Substitutions in a minibinder against a YCII-related protein

The target was a YCII-related domain-containing protein from Bacillota, possibly a single domain of a longer chain. Its site consisted mostly of two loop stretches, flanked by helix and strand residues. The binder was a helical miniprotein of 75 residues.

Target sequence: MPVYVSLMVNQKPLDASLVARHVSYLKRLDQEGLLVLCGPFIDEPGGMVVFRAGSMDEAKKIAQSDPFIHEGYKTFTLRTMEIADASNDYLL

Starting binder: MEMWERAVEEVREIVEASGDEELRAEFAEAAEEFERLVEEFERVFEEEGLSERALDLWLHEQVLVLRVEVERALA

Computed backbone of the complex, before any changes:
């Protein structure tokens, strides 16, 4: 089953309250069972959120609801990806 | 030492090694401004119950923005 990859690029300086709202958004995704992984990059500005959605249209709505994106602090590109790991025998 | 603190020291080392006095002055001003940002992040993260690990990660991202600006100035 594919996942959606939101790759984010910073547009303007972040502030602490915005980051807190972003973390709340991530906690909601996690509580709904949609969050696969997320985090800021450690070698350059930006980061990613990887999540499950039922369609590209739903995935766009999920990504756009991120306070980072909704409030214009970051822009994103959205990709679909098939997870390759032991669960689907890809690495046998 | 936290990851963001180590990253600040790395940027300071780059600036000092450059020998560029204008960049050194600009970095000193940016560092003072960053100290105020750290205080704001600490206050808000405490109020919102966010972890010390999250604080380290997000402050580190702010240092990376500063590092990109310094590297651009030296290019």
């Amino acid at each position: 089953m594919p996942v959606y990859v939101s790759l984010m690029v910073n547009q303007k300086p972040l502030d602490a309250s915005l980051v807190a709202r972003h973390v709340s958004y991530l906690k909601r995704l996690d509580q709904e069972g949609l969050l696969v992984l997320c985090g800021p990059f450690i070698d350059e500005p930006g980061g990613m959120v990887v999540f499950r959605a039922g369609s590209m249209d739903e995935a766009k709505k999920i990504a756009q609801s991120d306070p980072f994106i909704h409030e214009g602090y970051k822009t994103f590109t959205l990709r679909t990806m098939e997870i390759a790991d032991a669960s689907n025998d890809y690495l046998l | 030492m936290e990851m963001w603190e180590r990253a600040v020291e790395e940027v300071r080392e780059i600036v000092e090694a450059s020998g560029d006095e204008e960049l050194r002055a600009e970095f000193a001003e940016a560092a003072e401004e960053f100290e105020r940002l750290v205080e704001e992040f600490e206050r808000v993260f405490e109020e919102e119950g966010l972890s010390e690990r999250a604080l380290d990660l997000w402050l580190h991202e702010q240092v990376l923005v500063l590092r990109v600006e310094v590297e651009r100035a030296l290019a």

All structures and outcomes here were computed, so each change in binding is a prediction and not a measurement.

In the starting model, the binder's second helix and the following loop lay against target Ala16, Val19, Ala20 and Val23. Its third helix reached from target Leu14 to the stretch between Pro40 and Gly46. Each round altered the running best, initially this design. Substitutions always refer to binder residues.

Round 1 made Leu64His in the third helix, and it came out behind in the prediction. The leucine had rested against target Ile42, Glu44 and Pro45. Histidine reached Asp43 and hydrogen-bonded to the Glu44 backbone but let go of Ile42, while binder Val65 and Val68 both lost Pro45. The new bond apparently did not repay the lost nonpolar contact.

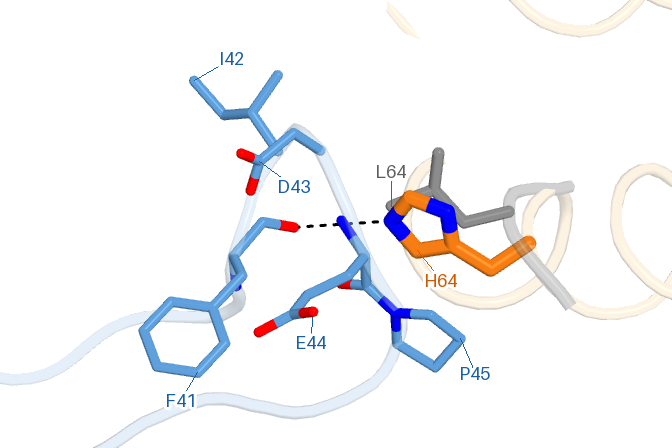
Leu64His near target Ile42, Glu44 and Pro45, with the old side chain gray, the new one orange and target residues blue. In every panel, a dashed line is a polar contact in that particular model; the text follows the consensus of the predictions, so the two can differ.

Round 2 tried Leu37Met in the second helix, which left the prediction essentially unchanged. Leucine had only grazed target Leu14, and methionine made no lasting contact with the target. With little to lose, a flexible side chain of similar size seemed an adequate replacement. Leucine was retained.

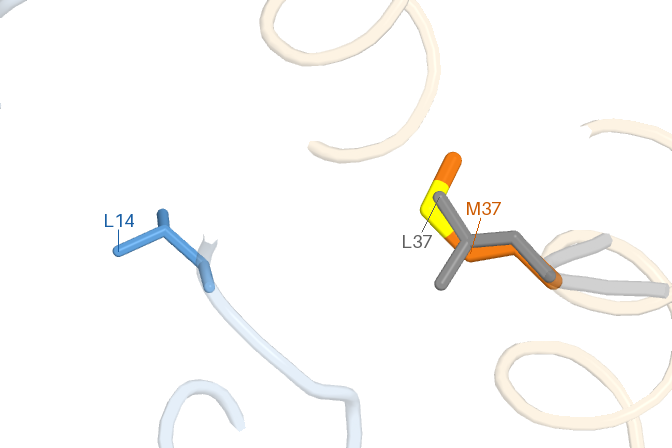
Leu37Met and target Leu14.

In round 3, Leu50Phe in the loop between the second and third helices finished about level by the score. The ring kept leucine's contacts with target Ala20 and Val23 and extended to Lys27, but binder Trp58 lost touch with target Leu14. The gain and loss may have offset each other, and the substitution was not adopted.

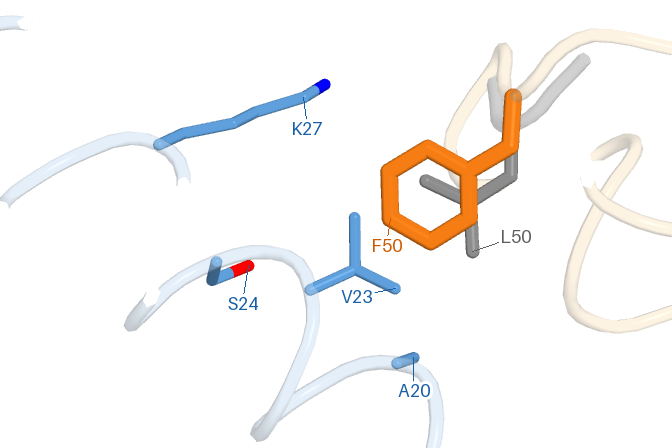
Leu50Phe beside target Ala20, Val23 and Lys27.

Round 4 combined Glu40Trp, Val44Tyr and Phe45Met in the second helix, and the set was predicted to destabilize the complex severely. Binder Val44 had sat against target Ala16, Glu40 had brushed the same residue, and Phe45 had covered target Val19. The variant could not be placed reliably on the target. Two large rings may have crowded the close approach to Ala16, although no single substitution could be blamed.

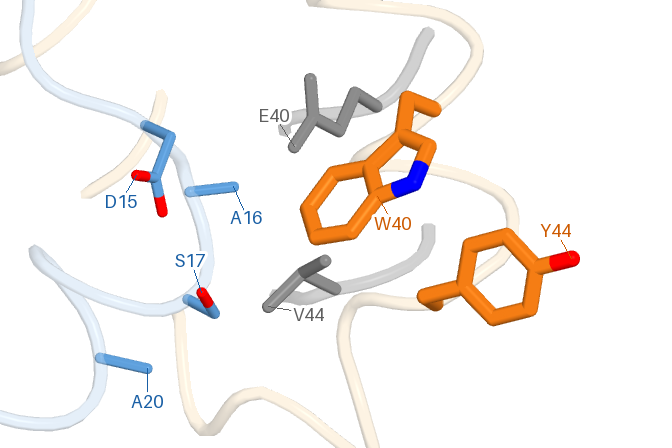
Val44Tyr and Glu40Trp near target Asp15, Ala16 and Ala20, with the variant laid onto the earlier design's pose.

Round 5 tested Val44Pro alone, which was expected to hurt a great deal. Valine had supplied a compact nonpolar contact with target Ala16, whereas the proline variant had no dependable bound arrangement. Proline lacks the amide hydrogen needed for a helical hydrogen bond, so it probably distorted the helix that presented this face of the binder.

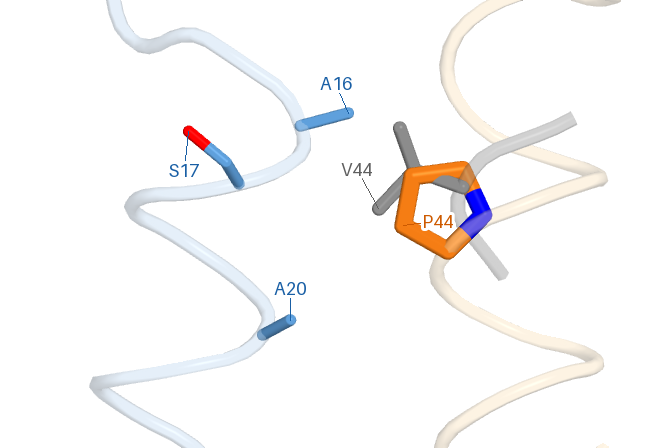
Val44Pro near target Ala16, Ser17 and Ala20.

Round 6 paired His60Phe with Val65Thr in the third helix, and the result was inferior by the score. Phenylalanine lay against target Ile42 as histidine had, adding no new partner. Threonine only skimmed target Asn10 and Pro45, where valine had been properly seated on Pro45. Trading a methyl group for a hydroxyl may have weakened that nonpolar contact, but the two effects were not separated.

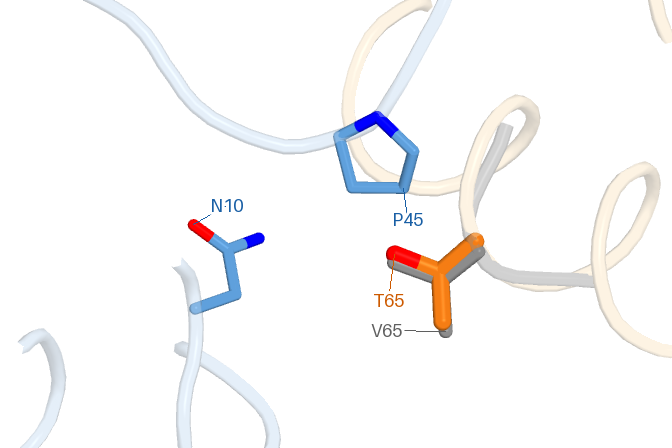
Val65Thr beside target Asn10 and Pro45.

Leu37Phe, in round 7, came out behind in the prediction. Like methionine, phenylalanine lost the faint contact with target Leu14 and found no other. Since methionine had been tolerated, the contacts did not explain the difference. The rigid ring may have fitted less well within the binder itself.

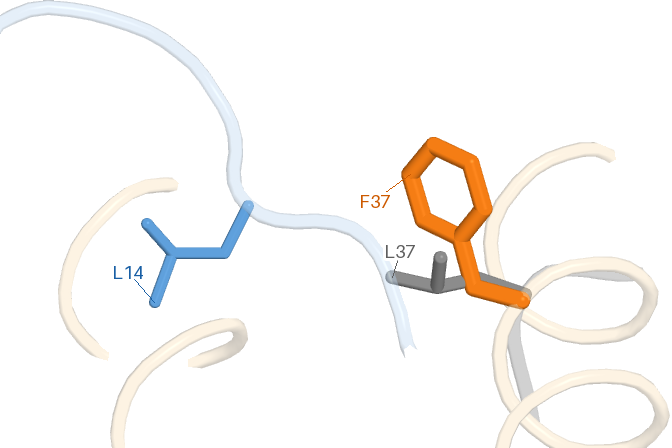
Leu37Phe and target Leu14.

Round 8 brought together Phe41Met, Glu48Phe and Glu61Leu, and the variant was far inferior by the score. Binder Phe41 had covered target Asp15, Ala16 and Val19, and Glu48 had leaned on Ala20. Glu61 had touched target Pro40, hydrogen-bonded to Asn10 and the Gly46 backbone, and formed a salt bridge with Lys74. No trustworthy complex emerged. Leucine can make none of those polar interactions, a plausible cause, though the other substitutions may have contributed.

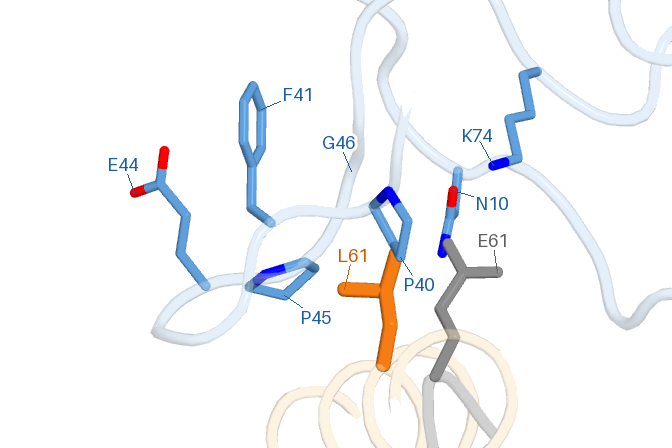
Glu61Leu among target Asn10, Pro40, Gly46 and Lys74.

Round 9 introduced Trp58Arg in the third helix, with little net change in the prediction. Tryptophan had nestled among target Leu14, Val19, His22, Pro40 and Phe68. Arginine kept Val19, Pro40 and Phe68 and hydrogen-bonded to His22, but brought its positive charge close to Lys74. Binder Phe41 and Gln62 gained contacts with target Leu14, while Glu61 lost its bond to Gly46. Arginine's long aliphatic stem apparently stood in for much of the ring, with the other changes roughly cancelling. Tryptophan stayed.

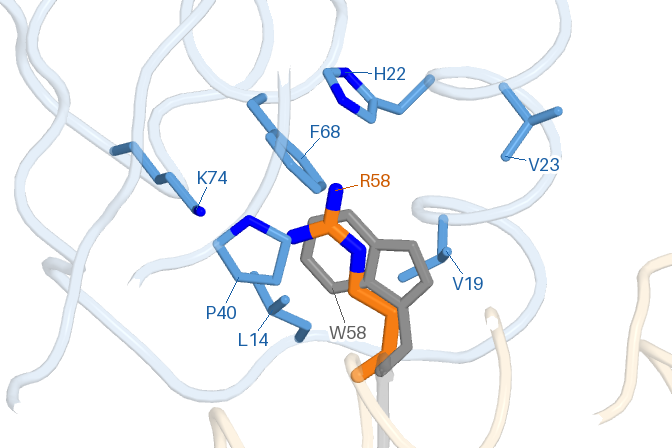
Trp58Arg among target Val19, His22, Pro40, Phe68 and Lys74.

Round 10 made Glu40Asp, Phe41Tyr and Leu50Tyr, which together were predicted to stabilize the complex. Tyr41 kept the old ring's contacts, added target Leu14 and hydrogen-bonded to its backbone. Asp40 still only brushed Ala16, and Tyr50 met Ala20 and Val23 as leucine had. Elsewhere, binder Gln62 also bonded to the Leu14 backbone and Val65 reached Asn10, although Trp58 lost Leu14. Satisfying the exposed backbone of this loop was a likely source of the gain, but no substitution was isolated. All three entered the running best.

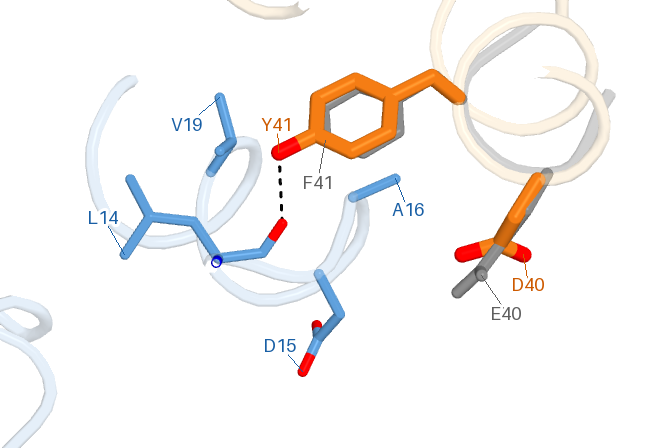
Phe41Tyr and Glu40Asp beside target Leu14, Asp15, Ala16 and Val19.

In round 11, Val65Phe came out ahead in the prediction. Valine had reached only target Asn10 and Pro45. Phenylalanine kept both and spread across Gln11, Lys12 and Pro13, bridging the two loops of the site. A flat ring suits proline rings and the aliphatic parts of polar side chains, so the broader coverage probably accounted for the gain. Phe65 was carried forward.

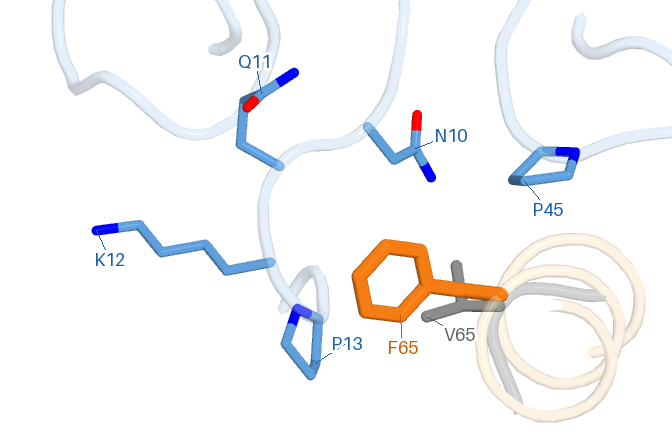
Val65Phe against target Asn10, Gln11, Lys12, Pro13 and Pro45.

Round 12 joined Leu57Val and His60Asn in the third helix, and the pair was expected to help. The smaller valine preserved the contact with target Pro40. Asparagine hydrogen-bonded to the backbone of target Ile42, where histidine had merely rested against that residue, and Met3 of the binder's first helix now touched Ile42 too. The backbone may thus have gained a partner without loss of nonpolar cover, though the credit belonged to the pair. Both joined the running best.

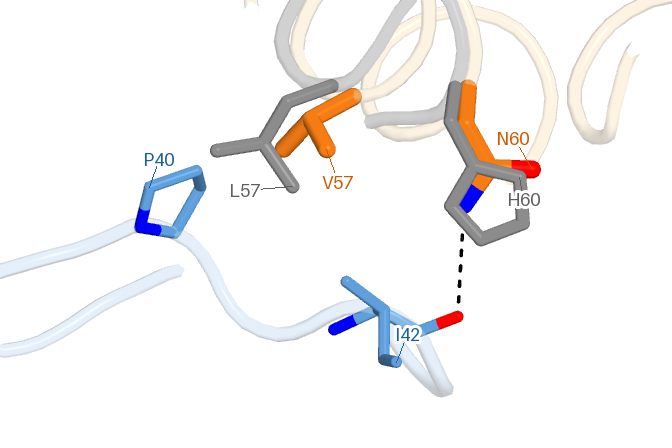
Leu57Val and His60Asn beside target Pro40 and Ile42.

Round 13 tried Leu37Ala, which was inferior by the score. Leucine had made only glancing contact with target Leu14 and Asp15, and alanine made none that persisted. Binder Trp58 regained Leu14, but Tyr41 lost both its contact and its backbone hydrogen bond there. Taken with the methionine and phenylalanine variants, this suggested that position 37 needed a medium-sized, nonaromatic side chain, perhaps to support the ring one helical turn away.

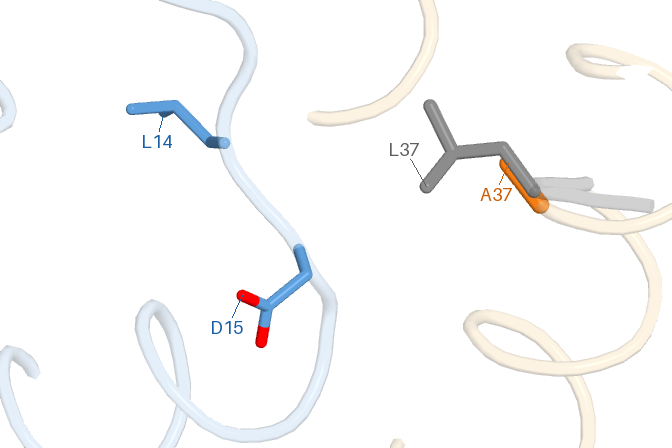
Leu37Ala near target Leu14 and Asp15.

Round 14 combined Asp40Glu, Trp58Arg and Phe65Met, and the variant fell behind in the prediction. Glu40 settled against target Ala16 but approached the like-charged Asp15. Arg58 again neared Lys74, this time without bonding to His22. Met65 gave up target Gln11 and Pro45. Binder Glu61 touched Asn10 but lost its Gly46 bond, and Leu64 lost Ile42. Arginine alone had been neutral in an earlier design, so the added repulsion and reduced loop coverage were plausible causes, though neither was established.

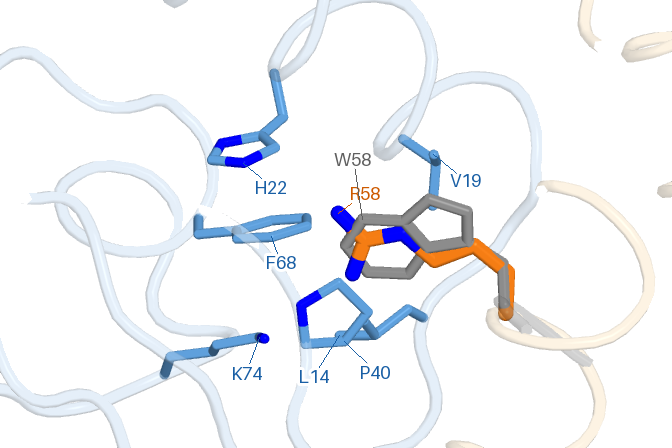
Trp58Arg among target Val19, His22, Pro40, Phe68 and Lys74.

Round 15 made Tyr50Leu and Gln62Glu, which were predicted to destabilize the complex greatly. Leu50 touched target Ala20 and Val23, where tyrosine by then touched only Val23. Glu62 stayed against target Leu14 but lost the backbone hydrogen bond. Binder Tyr41 lost Leu14 altogether and Glu61 lost its Gly46 bond, even as Trp58 and Glu61 picked up contact with Leu14. Unlike an amide, a carboxylate cannot donate a hydrogen bond. That made Glu62 the likelier cause, especially as Leu50 had served in the starting design, but it was not tested alone.

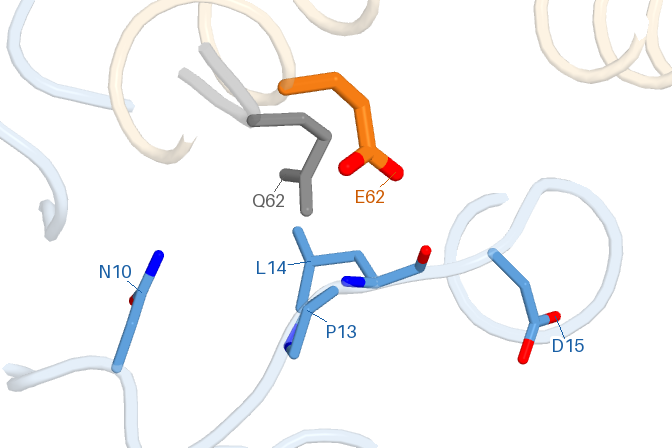
Gln62Glu near target Pro13, Leu14 and Asp15.

Asp40Glu, Tyr41Ser and Phe45Asn made up round 16, and they came out far behind in the prediction. Binder Asp40 had been marginal, but Tyr41 had spanned target Leu14, Asp15, Ala16 and Val19, and Phe45 had also covered Val19. The variant's position on the target was left uncertain. Replacing both rings with small polar groups probably stripped this helix of much of its nonpolar face, and serine's hydroxyl was unlikely to reach as far as tyrosine's.

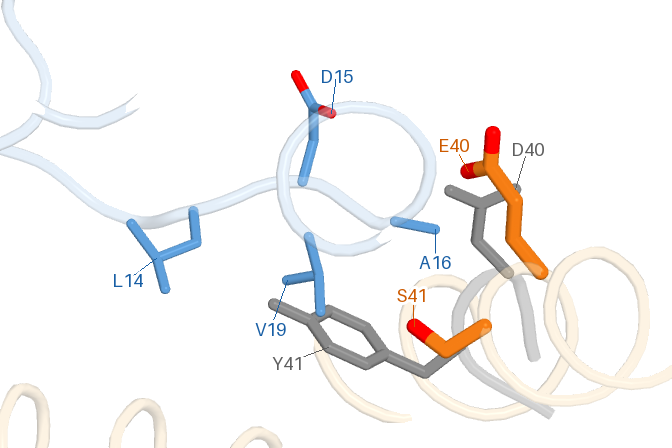
Tyr41Ser and Asp40Glu near target Leu14, Asp15, Ala16 and Val19.

Round 17 tested Val57Phe, Phe65Asp and Val68Ala, a set expected to hurt severely. Binder Val57 had met target Pro40, Phe65 had bridged the loops, and Val68 had touched Pro45. No credible bound structure was obtained. Aspartate and alanine presumably left the target's prolines poorly covered, and a ring at 57 may have been too bulky, but their shares could not be told apart.

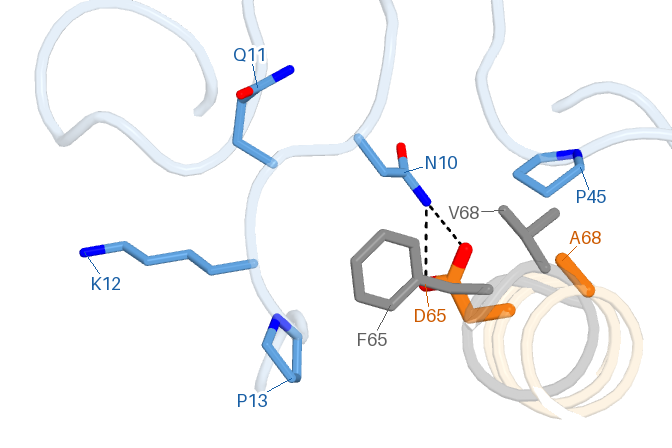
Phe65Asp and Val68Ala near target Asn10, Lys12, Pro13 and Pro45.

In round 18, Asp40Ser made no appreciable difference by the score. Serine, like aspartate, only skimmed target Ala16, so this position at the rim seemed not to need its negative charge. Aspartate remained in the running best.

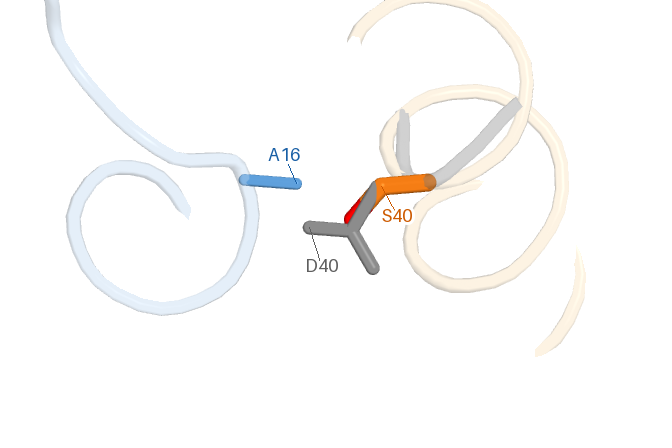
Asp40Ser and target Ala16.

Round 19 paired Trp58Leu with Glu61Asp, and the two were predicted to destabilize the complex. Leucine lost target His22 and Phe68 and only grazed Val19 and Pro40. Aspartate kept the Gly46 backbone bond and added one to Asn10, but lost the salt bridge to Lys74. Binder Leu64 also slipped off Ile42. Both new side chains were probably too short to do their predecessors' work, although neither was examined separately.

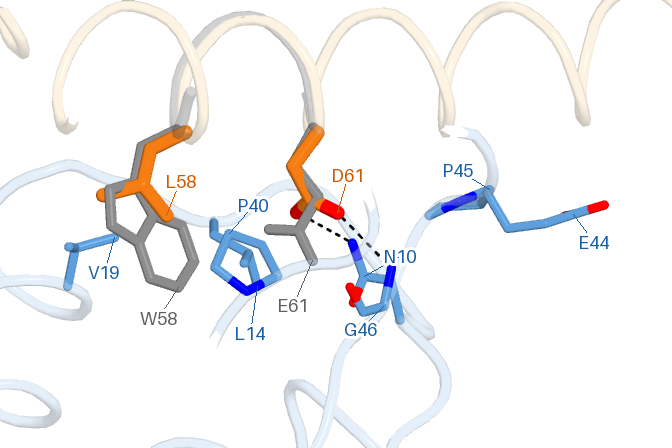
Glu61Asp and Trp58Leu among target Asn10, Val19, Pro40 and Gly46.

The best design overall was the one reached in round 12, carrying Glu40Asp, Phe41Tyr, Leu50Tyr, Leu57Val, His60Asn and Val65Phe. It came out far ahead of the start in the prediction, and its interface was modelled with confidence.

Final binder: MEMWERAVEEVREIVEASGDEELRAEFAEAAEEFERLVEDYERVFEEEGYSERALDVWLNEQVLFLRVEVERALA

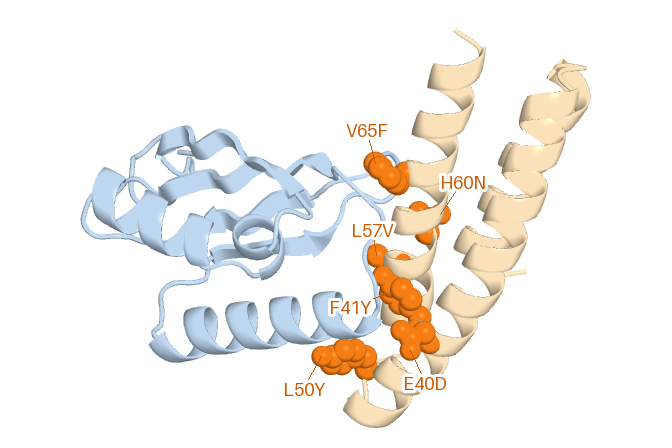
The whole final complex, with the target pale blue, the binder pale orange and side chains that differ from the start as orange spheres.

The predictions favored broad nonpolar coverage combined with hydrogen bonds to the target's loop backbones. The clearest single gain was an aromatic ring at binder position 65, spanning target Asn10 to Pro13 and Pro45, with aliphatic Leu64 and Val68 alongside. Rings at binder 41 and 45 covered target Val19, compact Val44 met Ala16, and position 58 appeared to need a large or long side chain to reach Phe68. The favored polar partners were binder Tyr41 and Gln62 for the Leu14 backbone, Asn60 for the Ile42 backbone, and Glu61 for the Gly46 backbone and Lys74, though these assignments rested on combined substitutions. Binder position 37 did best with leucine or methionine, while 40 accepted serine and 50 accepted phenylalanine.

The predictions argued against proline at binder position 44, histidine at 64, and alanine or phenylalanine at 37. With less certainty about individual causes, they also disfavored bulky rings facing target Ala16, small polar replacements for the interface aromatics, a carboxylate at binder 62, and shortening or neutralizing Glu61.